The target was a tail terminator, a protein of the kind that caps the tail of a bacteriophage. Its site was a face of β-strands bordered by loops, with aliphatic and aromatic side chains lying among charged ones.

Target sequence: MKNSVINEAFDAVLSRFADDNNWQVLWPNVDEPDLTPPFLIPDLLVATPNQFGMQDDARMLRGIYQVRVITGSGSGVGDALAASEAIEQVFNDAFLPNDNSPGVVTADGVISLQFKAYSGTGFRGELGYTIPVSMQYTANGG

The starting design was a 65-residue helical minibinder: PTEREMLAQNEVDYLIQNAEQIGSMSKQEKEQVLDFMQRVLANSGFSEEQKAEALAKFQAILAAN

The predicted pose of the binder on its target:
Amino acid sequence: MKNSVINEAFDAVLSRFADDNNWQVLWPNVDEPDLTPPFLIPDLLVATPNQFGMQDDARMLRGIYQVRVITGSGSGVGDALAASEAIEQVFNDAFLPNDNSPGVVTADGVISLQFKAYSGTGFRGELGYTIPVSMQYTANGG
Amino acid sequence: PTEREMLAQNEVDYLIQNAEQIGSMSKQEKEQVLDFMQRVLANSGFSEEQKAEALAKFQAILAAN
């Protein structure tokens, strides 16, 4: 399983959520114009192997897909909390294994959450009020 | 605290809050979660003392289970 495949699978779910709910997304390699809250920022935090690691091994890959929910001071905490809860739900629906689904199935294997998606404590960031939503994943390849 | 430190603290807090549930996992699964926590700490911007304290707290809870 390649990290690019993992990132694309998570980005696709986030992009669909953002389109459905009229959220802007600041993608990592896109220049920031005059973007103002509210918006979402995804980051992929890969568990980096040591310099002798076996990245193309059929073993399990780990990491976090993290979405920062950024809201303006005029929006109030309620909007950020509501968005964070909705984001948890869409990622749980897509990636959390259950009796009917092992997670997201790709040509290279399955990507699934280790835990239910979770939100951290909100804080004042440089871009606005921030709630991080985290998806700890494992990716198995065959 | 920097935004990087706050994001890392949220991940560390989550693992510590769930350490009893993690402690009931297989030995291999616990080792993988511990390795993951060490990587979060390595990228956190915390002092070496803060990293050691967080890790010791997590390992103590895991050892109790």

Every structure and outcome here was predicted by computer, and none was measured.

At the start, binder helix 1 ran from target Arg68 and Phe123 past Ile64 and Tyr118 to Phe115, while helix 2 lay against target Ala47, Thr48 and Arg62 through Ile64. Each round made substitutions in the working design, meaning the best binder so far, and was compared with it.

Round 1 tried L7E+I22V, which scored below the working design and was dropped. Binder Leu7 had nestled against target Arg68, Phe123 and Pro132, and binder Ile22 against target Phe115. The variant could not be placed reliably. Putting a carboxylate into a largely nonpolar patch was a plausible cost, though the substitutions were not tested separately.

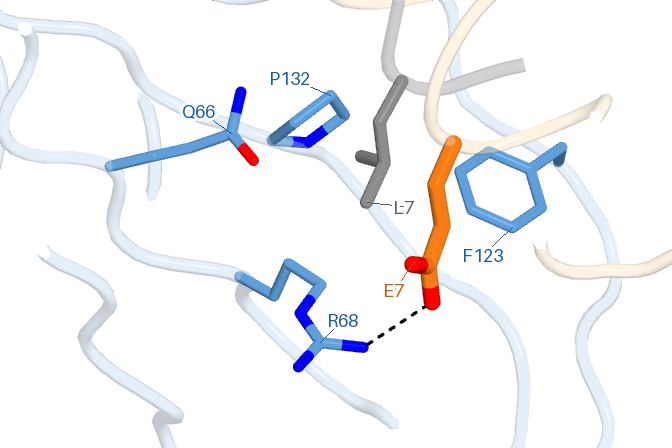
L7E beside target Gln66, Arg68, Phe123 and Pro132, with the old side chain gray, the new one orange and target residues blue. Only one of the repeated predictions is pictured each time, with dashes for its possible hydrogen bonds; a bond that most other predictions lack is treated as absent in the text.

In round 2, M6Y+F36T scored about the same and was not kept. Binder Tyr6 lay on target Phe123 as the methionine had. Binder Phe36 had covered target Gly63, Ile64 and Gln136, whereas threonine only grazed Gln114 and Gln136. The binder shifted, losing some contact with target Phe115, but its Asp35 gained a salt bridge to target Arg62, which may have compensated.

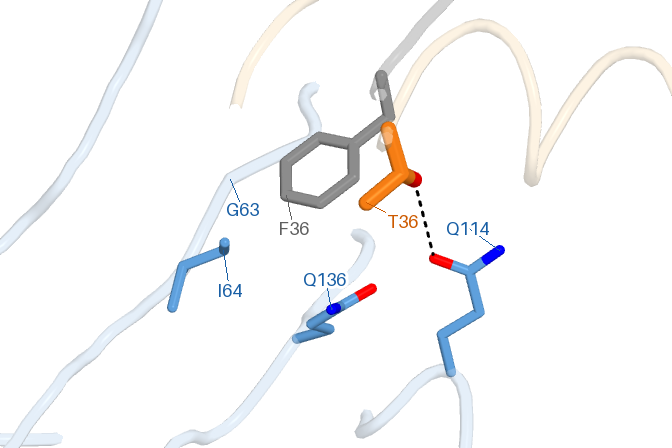
F36T with target Gly63, Ile64, Gln114 and Gln136.

Round 3, N10K+E11I, scored below the working design. Binder Asn10 had hydrogen-bonded to the backbone of target Thr121, and binder Glu11 to target Gln66, Tyr118 and Ser134. An isoleucine side chain cannot make such bonds, but without a trustworthy model of the variant complex, the cause stayed uncertain.

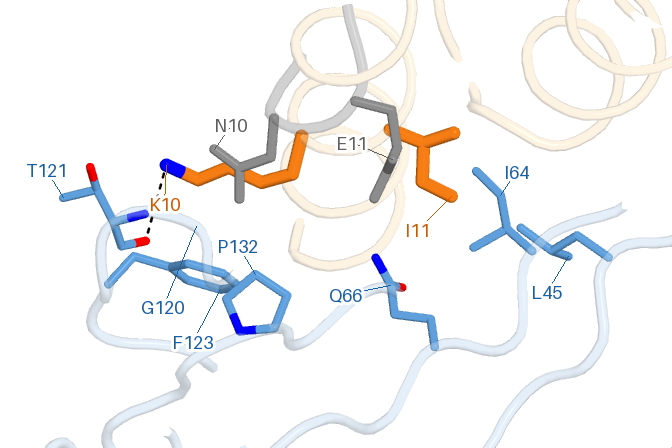
N10K+E11I with target Ile64, Gln66, Gly120 and Thr121.

E11M+F36Y scored roughly level in round 4 and was set aside. Binder Met11 traded the glutamate's hydrogen bonds for packing against target Leu45, Ile64 and Gln66. Binder Tyr36 kept target Gly63 and reached Ala47, leaving Ile64 and Gln136. The hydrogen bonds from position 11 therefore seemed replaceable.

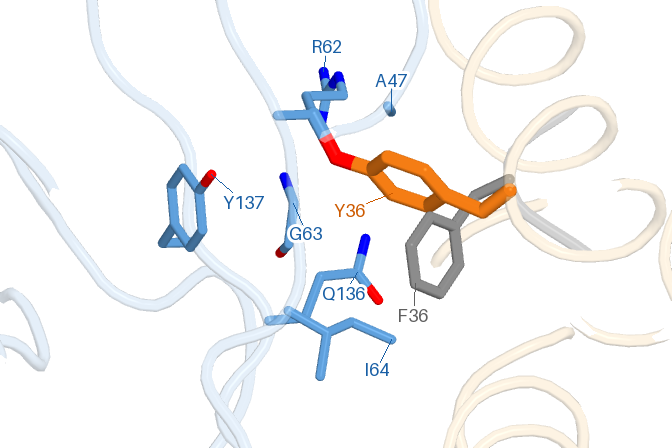
F36Y with target Ala47, Gly63, Ile64 and Gln136.

Round 5 tested R39K alone, and the score hardly moved, so arginine stayed. Binder Lys39 still rested on target Ala47 and Thr48 but lacked the hydrogen bond to the Thr48 backbone, suggesting that this bond contributed little.

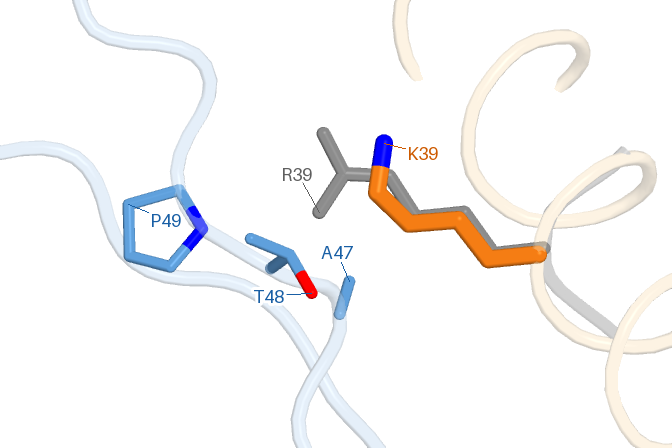
R39K beside target Ala47, Thr48 and Pro49.

Round 6 brought Q17R+V33D, which scored above the working design and replaced it. Binder Gln17 had no lasting partner, whereas arginine reached target Tyr118. Binder Val33 had merely brushed target Gln114, whereas aspartate formed a salt bridge with target Arg62. The pose also shifted, bringing binder Asn10 against target Tyr118 and Pro132. Both a long side chain on an aromatic ring and a new charge pair could have helped, and this round did not separate them.

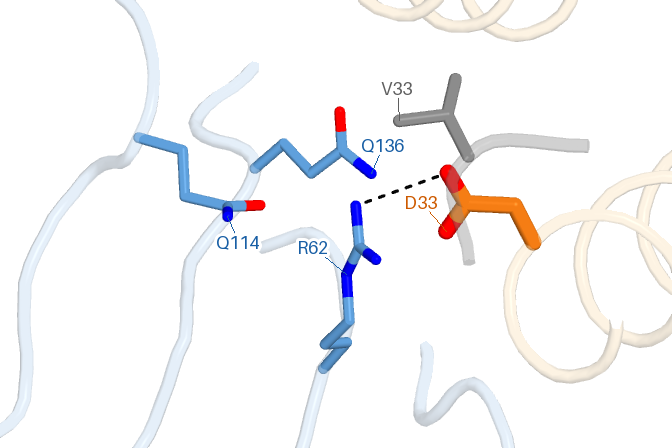
V33D with target Arg62, Gln114 and Gln136.

In round 7, E3R+E29H scored far below the new working design. Binder Glu3 had formed a salt bridge with target Arg68, touched Phe123 and hydrogen-bonded to the Glu126 backbone, while binder Glu29 only skimmed target Arg62 and Gln114. No dependable pose emerged. Repulsion between binder Arg3 and target Arg68 was a reasonable suspect, although both substitutions removed an acid near a target arginine.

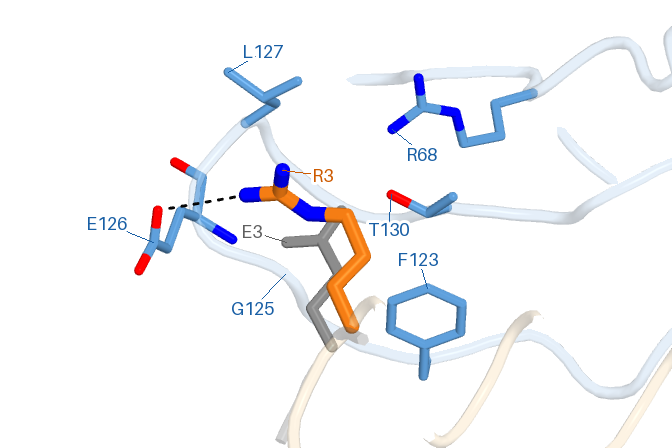
E3R with target Arg68, Phe123 and Glu126.

Round 8, N18F+F36L, scored about even and was not adopted. Binder Asn18 had touched target Phe115 and hydrogen-bonded to Gln136, and phenylalanine leaned on Gln114 instead. Binder Leu36 covered much the same target stretch as Phe36, exchanging Ile64 for Arg62. Binder Glu29 gained a salt bridge to that arginine while binder Ile22 left target Phe115, so gains and losses may have cancelled.

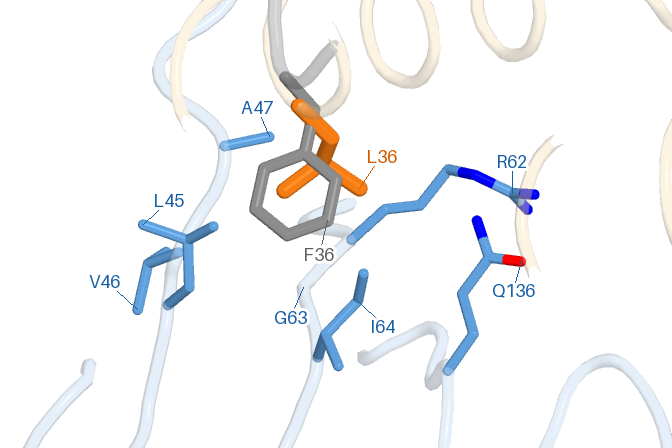
F36L with target Leu45, Val46, Ala47, Arg62, Gly63 and Ile64.

R17V, alone in round 9, scored below the working design. Binder Arg17 had lain against target Tyr118, but the short, branched valine met target Phe115 instead. Binder Leu15 also lost target Ile64, and binder Asn18 lost target Phe115. Arginine was retained, its advantage probably coming from its reach.

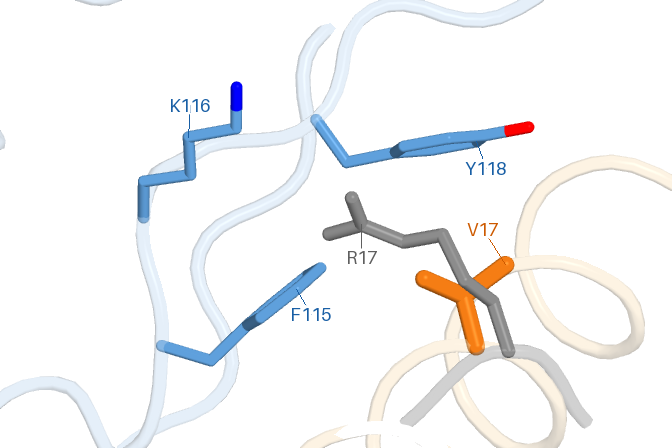
R17V near target Phe115, Lys116 and Tyr118.

Round 10 paired E3W+M6L and scored far below the working design. Binder Glu3 and Met6 had both touched target Phe123, and the variant had no reliable placement. As in round 7, the acid that paired with target Arg68 was gone. That pointed toward binder Glu3, though it was never changed alone.

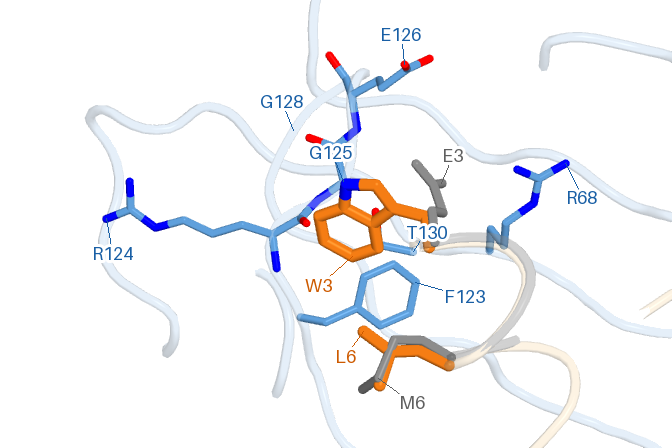
E3W+M6L laid onto the earlier design's pose, near target Arg68, Phe123 and Glu126.

In round 11, Y14L scored far above the working design and was carried forward. Binder Tyr14 had sat among target Tyr118, Ser134, Met135 and Gln136, hydrogen-bonding to the backbones of Lys116 and Gln136. Leucine gave up those bonds but kept most of the packing and added target Ile64. Nearby, binder Asn10 gained a hydrogen bond to target Gln66, and binder Asp13 settled against target Tyr118. The likely reading was that a compact aliphatic side chain let the helix seat better on the strands than the long aromatic one had.

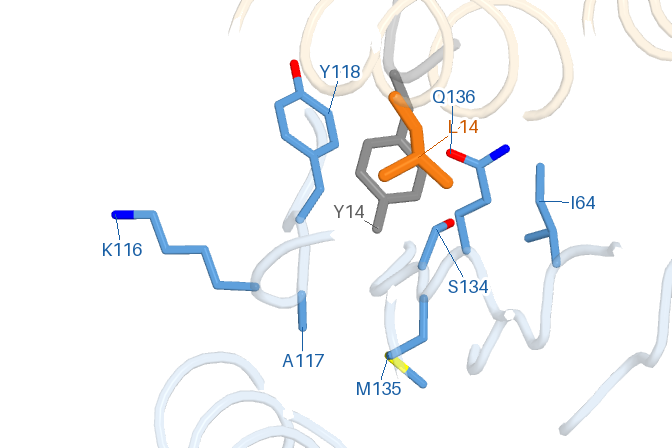
Y14L among target Ile64, Tyr118, Ser134, Met135 and Gln136.

Round 12 tried E11K+F36L, which scored far above the working design and took its place. Binder Glu11 had by then only packed against target Leu45 and Ile64. Lysine lay along target Ile64 and Gln66 and formed a salt bridge with Asp43, a natural fit for a hydrocarbon stem with a charged tip. Binder Leu36 kept target Leu45, Ala47 and Gly63, adding Val46 and Arg62 while releasing Ile64. Since F36L had been part of a neutral pair in round 8, the lysine looked the likelier contributor, but the different background left that unproven.

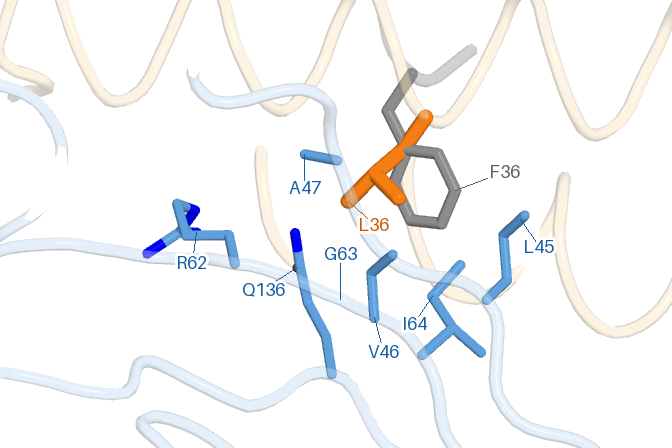
F36L against target Leu45, Val46, Ala47, Arg62 and Gly63.

D35L+L36F scored below the working design in round 13. Binder Asp35 had hydrogen-bonded to the side chain and backbone of target Thr48, and leucine found no stable partner. Binder Phe36 regained target Ile64 at the expense of Arg62, while binder Asn18 and Ile22 came away from target Phe115. The lost polar anchor, the bulkier ring or both could have been responsible.

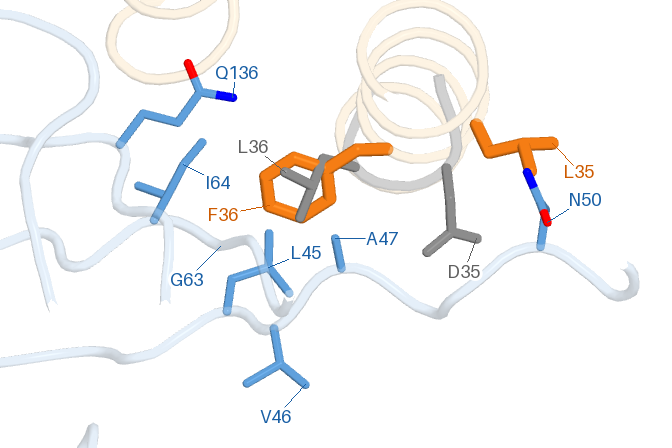
D35L+L36F with target Leu45, Val46, Ala47, Gly63 and Ile64.

Round 14, D13E+I22N, scored on a par with the working design, which stayed. Binder Glu13 kept the aspartate's contact with target Tyr118 and added a hydrogen bond to it. Binder Ile22 had rested on target Gln114 and Phe115, and asparagine hydrogen-bonded to the former while touching the latter. The new bonds may have done little more than replace bonds to water.

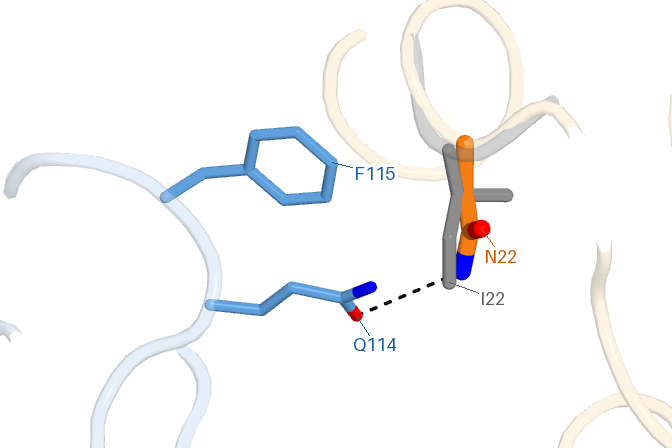
I22N beside target Gln114 and Phe115.

In round 15, K11T+N18W scored far below the working design. Binder Thr11 hydrogen-bonded to target Gln66 but lost the lysine's salt bridge to Asp43 and its packing on Ile64. Binder Trp18 pressed on target Phe115 and Gln136 without the asparagine's hydrogen bond. The bridge from binder Glu3 to target Arg68 also disappeared. Lost charge pairing offered one explanation, and the tryptophan's bulk another.

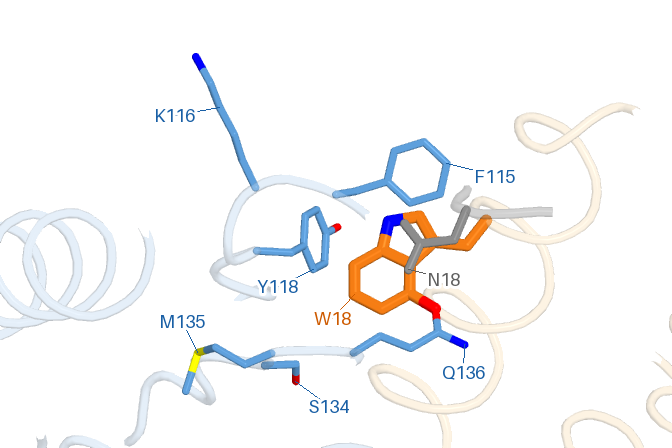
N18W with target Phe115, Tyr118 and Gln136.

I22A+Q50R left the score essentially unchanged in round 16 and was not kept. Binder Ala22 still touched target Phe115, though no longer Gln114, so a large side chain seemed unnecessary there. Binder position 50, on helix 3, made no sustained contact as either glutamine or arginine.

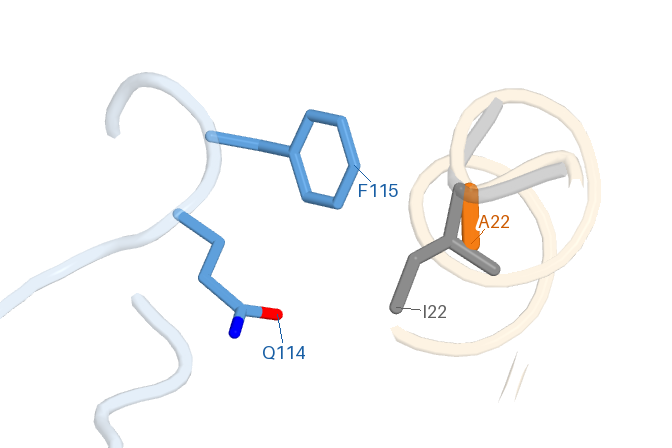
I22A next to target Gln114 and Phe115.

Round 17 tested D35E, which scored about the same, so aspartate remained. Binder Glu35 preserved the hydrogen bonds to target Thr48 and added packing on Ala47 and Thr48. Either acid apparently served, with no evident reward for the extra length.

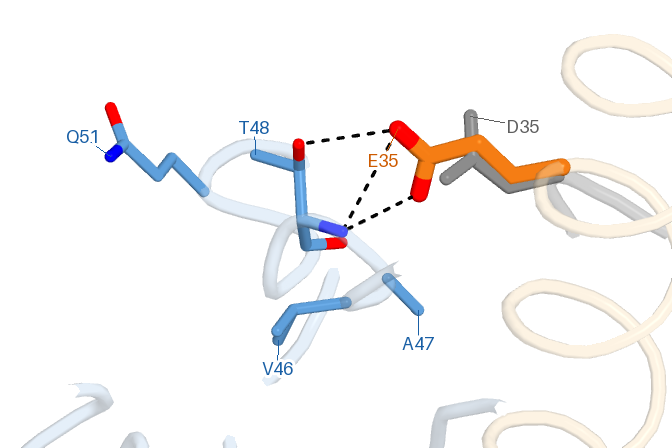
D35E with target Val46, Ala47 and Thr48.

Round 18, L14G+L15I, scored below the working design. Binder Leu14 had filled the space among target Ile64, Tyr118 and Ser134 through Gln136, whereas glycine made only glancing contacts. Binder Ile15 stayed on target Ile64, as leucine had, and its backbone hydrogen-bonded to Gln136. Glycine probably left a gap and may have weakened the helix, although its effect was not isolated.

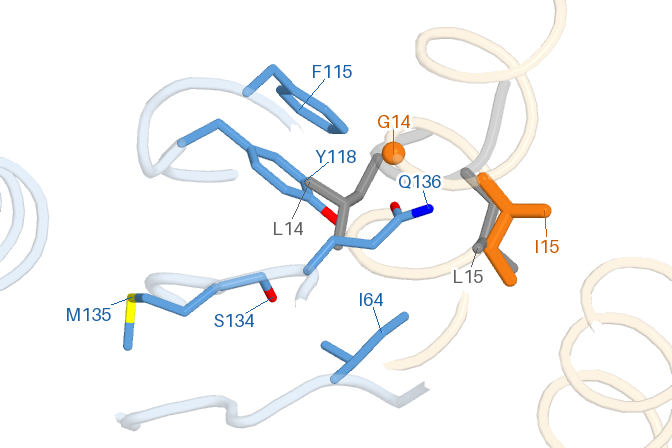
L14G+L15I among target Ile64, Phe115, Tyr118 and Gln136.

In round 19, I22H+E31Y scored about level and was not adopted. Binder His22 left target Phe115 but stayed on Gln114, hydrogen-bonding to its backbone. Binder Tyr31 reached target Pro49 and Asn50, where glutamate had made no regular contact. Binder Arg17 and Asn18 lost their hydrogen bonds to the target, perhaps offsetting those additions.

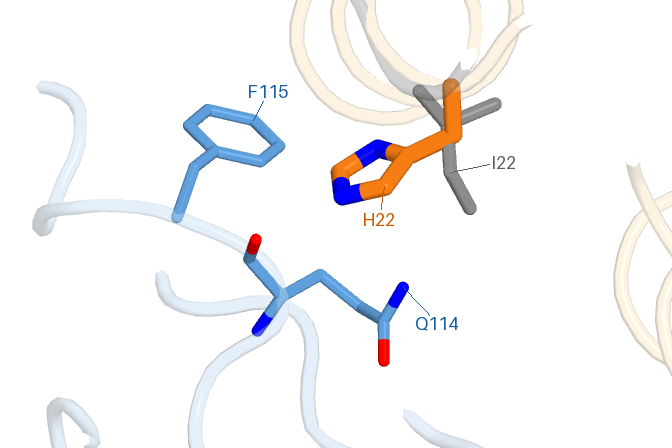
I22H with target Gln114 and Phe115.

The best design overall was the one from round 12. It carried E11K+Y14L+Q17R+V33D+F36L, scored far above the start and had a confidently predicted interface.

Its sequence was: PTEREMLAQNKVDLLIRNAEQIGSMSKQEKEQDLDLMQRVLANSGFSEEQKAEALAKFQAILAAN

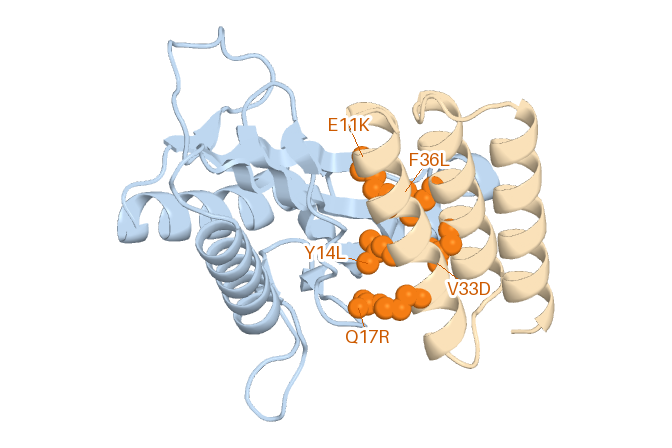
The whole final complex, with the target pale blue, the binder pale orange and side chains that differ from the start as orange spheres.

Taken together, the predictions favored a helix 1 with aliphatic packing flanked by matched charges. The clearest preferences were leucine at binder position 14, between target Ile64 and Tyr118, and arginine over valine at position 17, reaching target Tyr118. Paired substitutions also supported an acid at binder position 3 for target Arg68, leucine at 7 for target Phe123 and Pro132, and lysine at 11 for target Asp43. Binder Asn10 and Asn18 supplied hydrogen bonds alongside them.

On helix 2, the favored design had aspartate at position 33 facing target Arg62, an acid at 35 bonding to target Thr48, and leucine at 36 over target Leu45 through Ala47, although position 36 accepted several side chains in neutral pairs. Binder position 22 was broadly tolerant, and extra contacts from positions 13 and 31 came with no predicted gain.

The models argued against tyrosine at binder position 14 and valine at 17. Less certainly, because these changes came in pairs, they disfavored glycine at 14, an acid at 7, a short β-branched residue at 11, and removal of the acids at 3 and 35.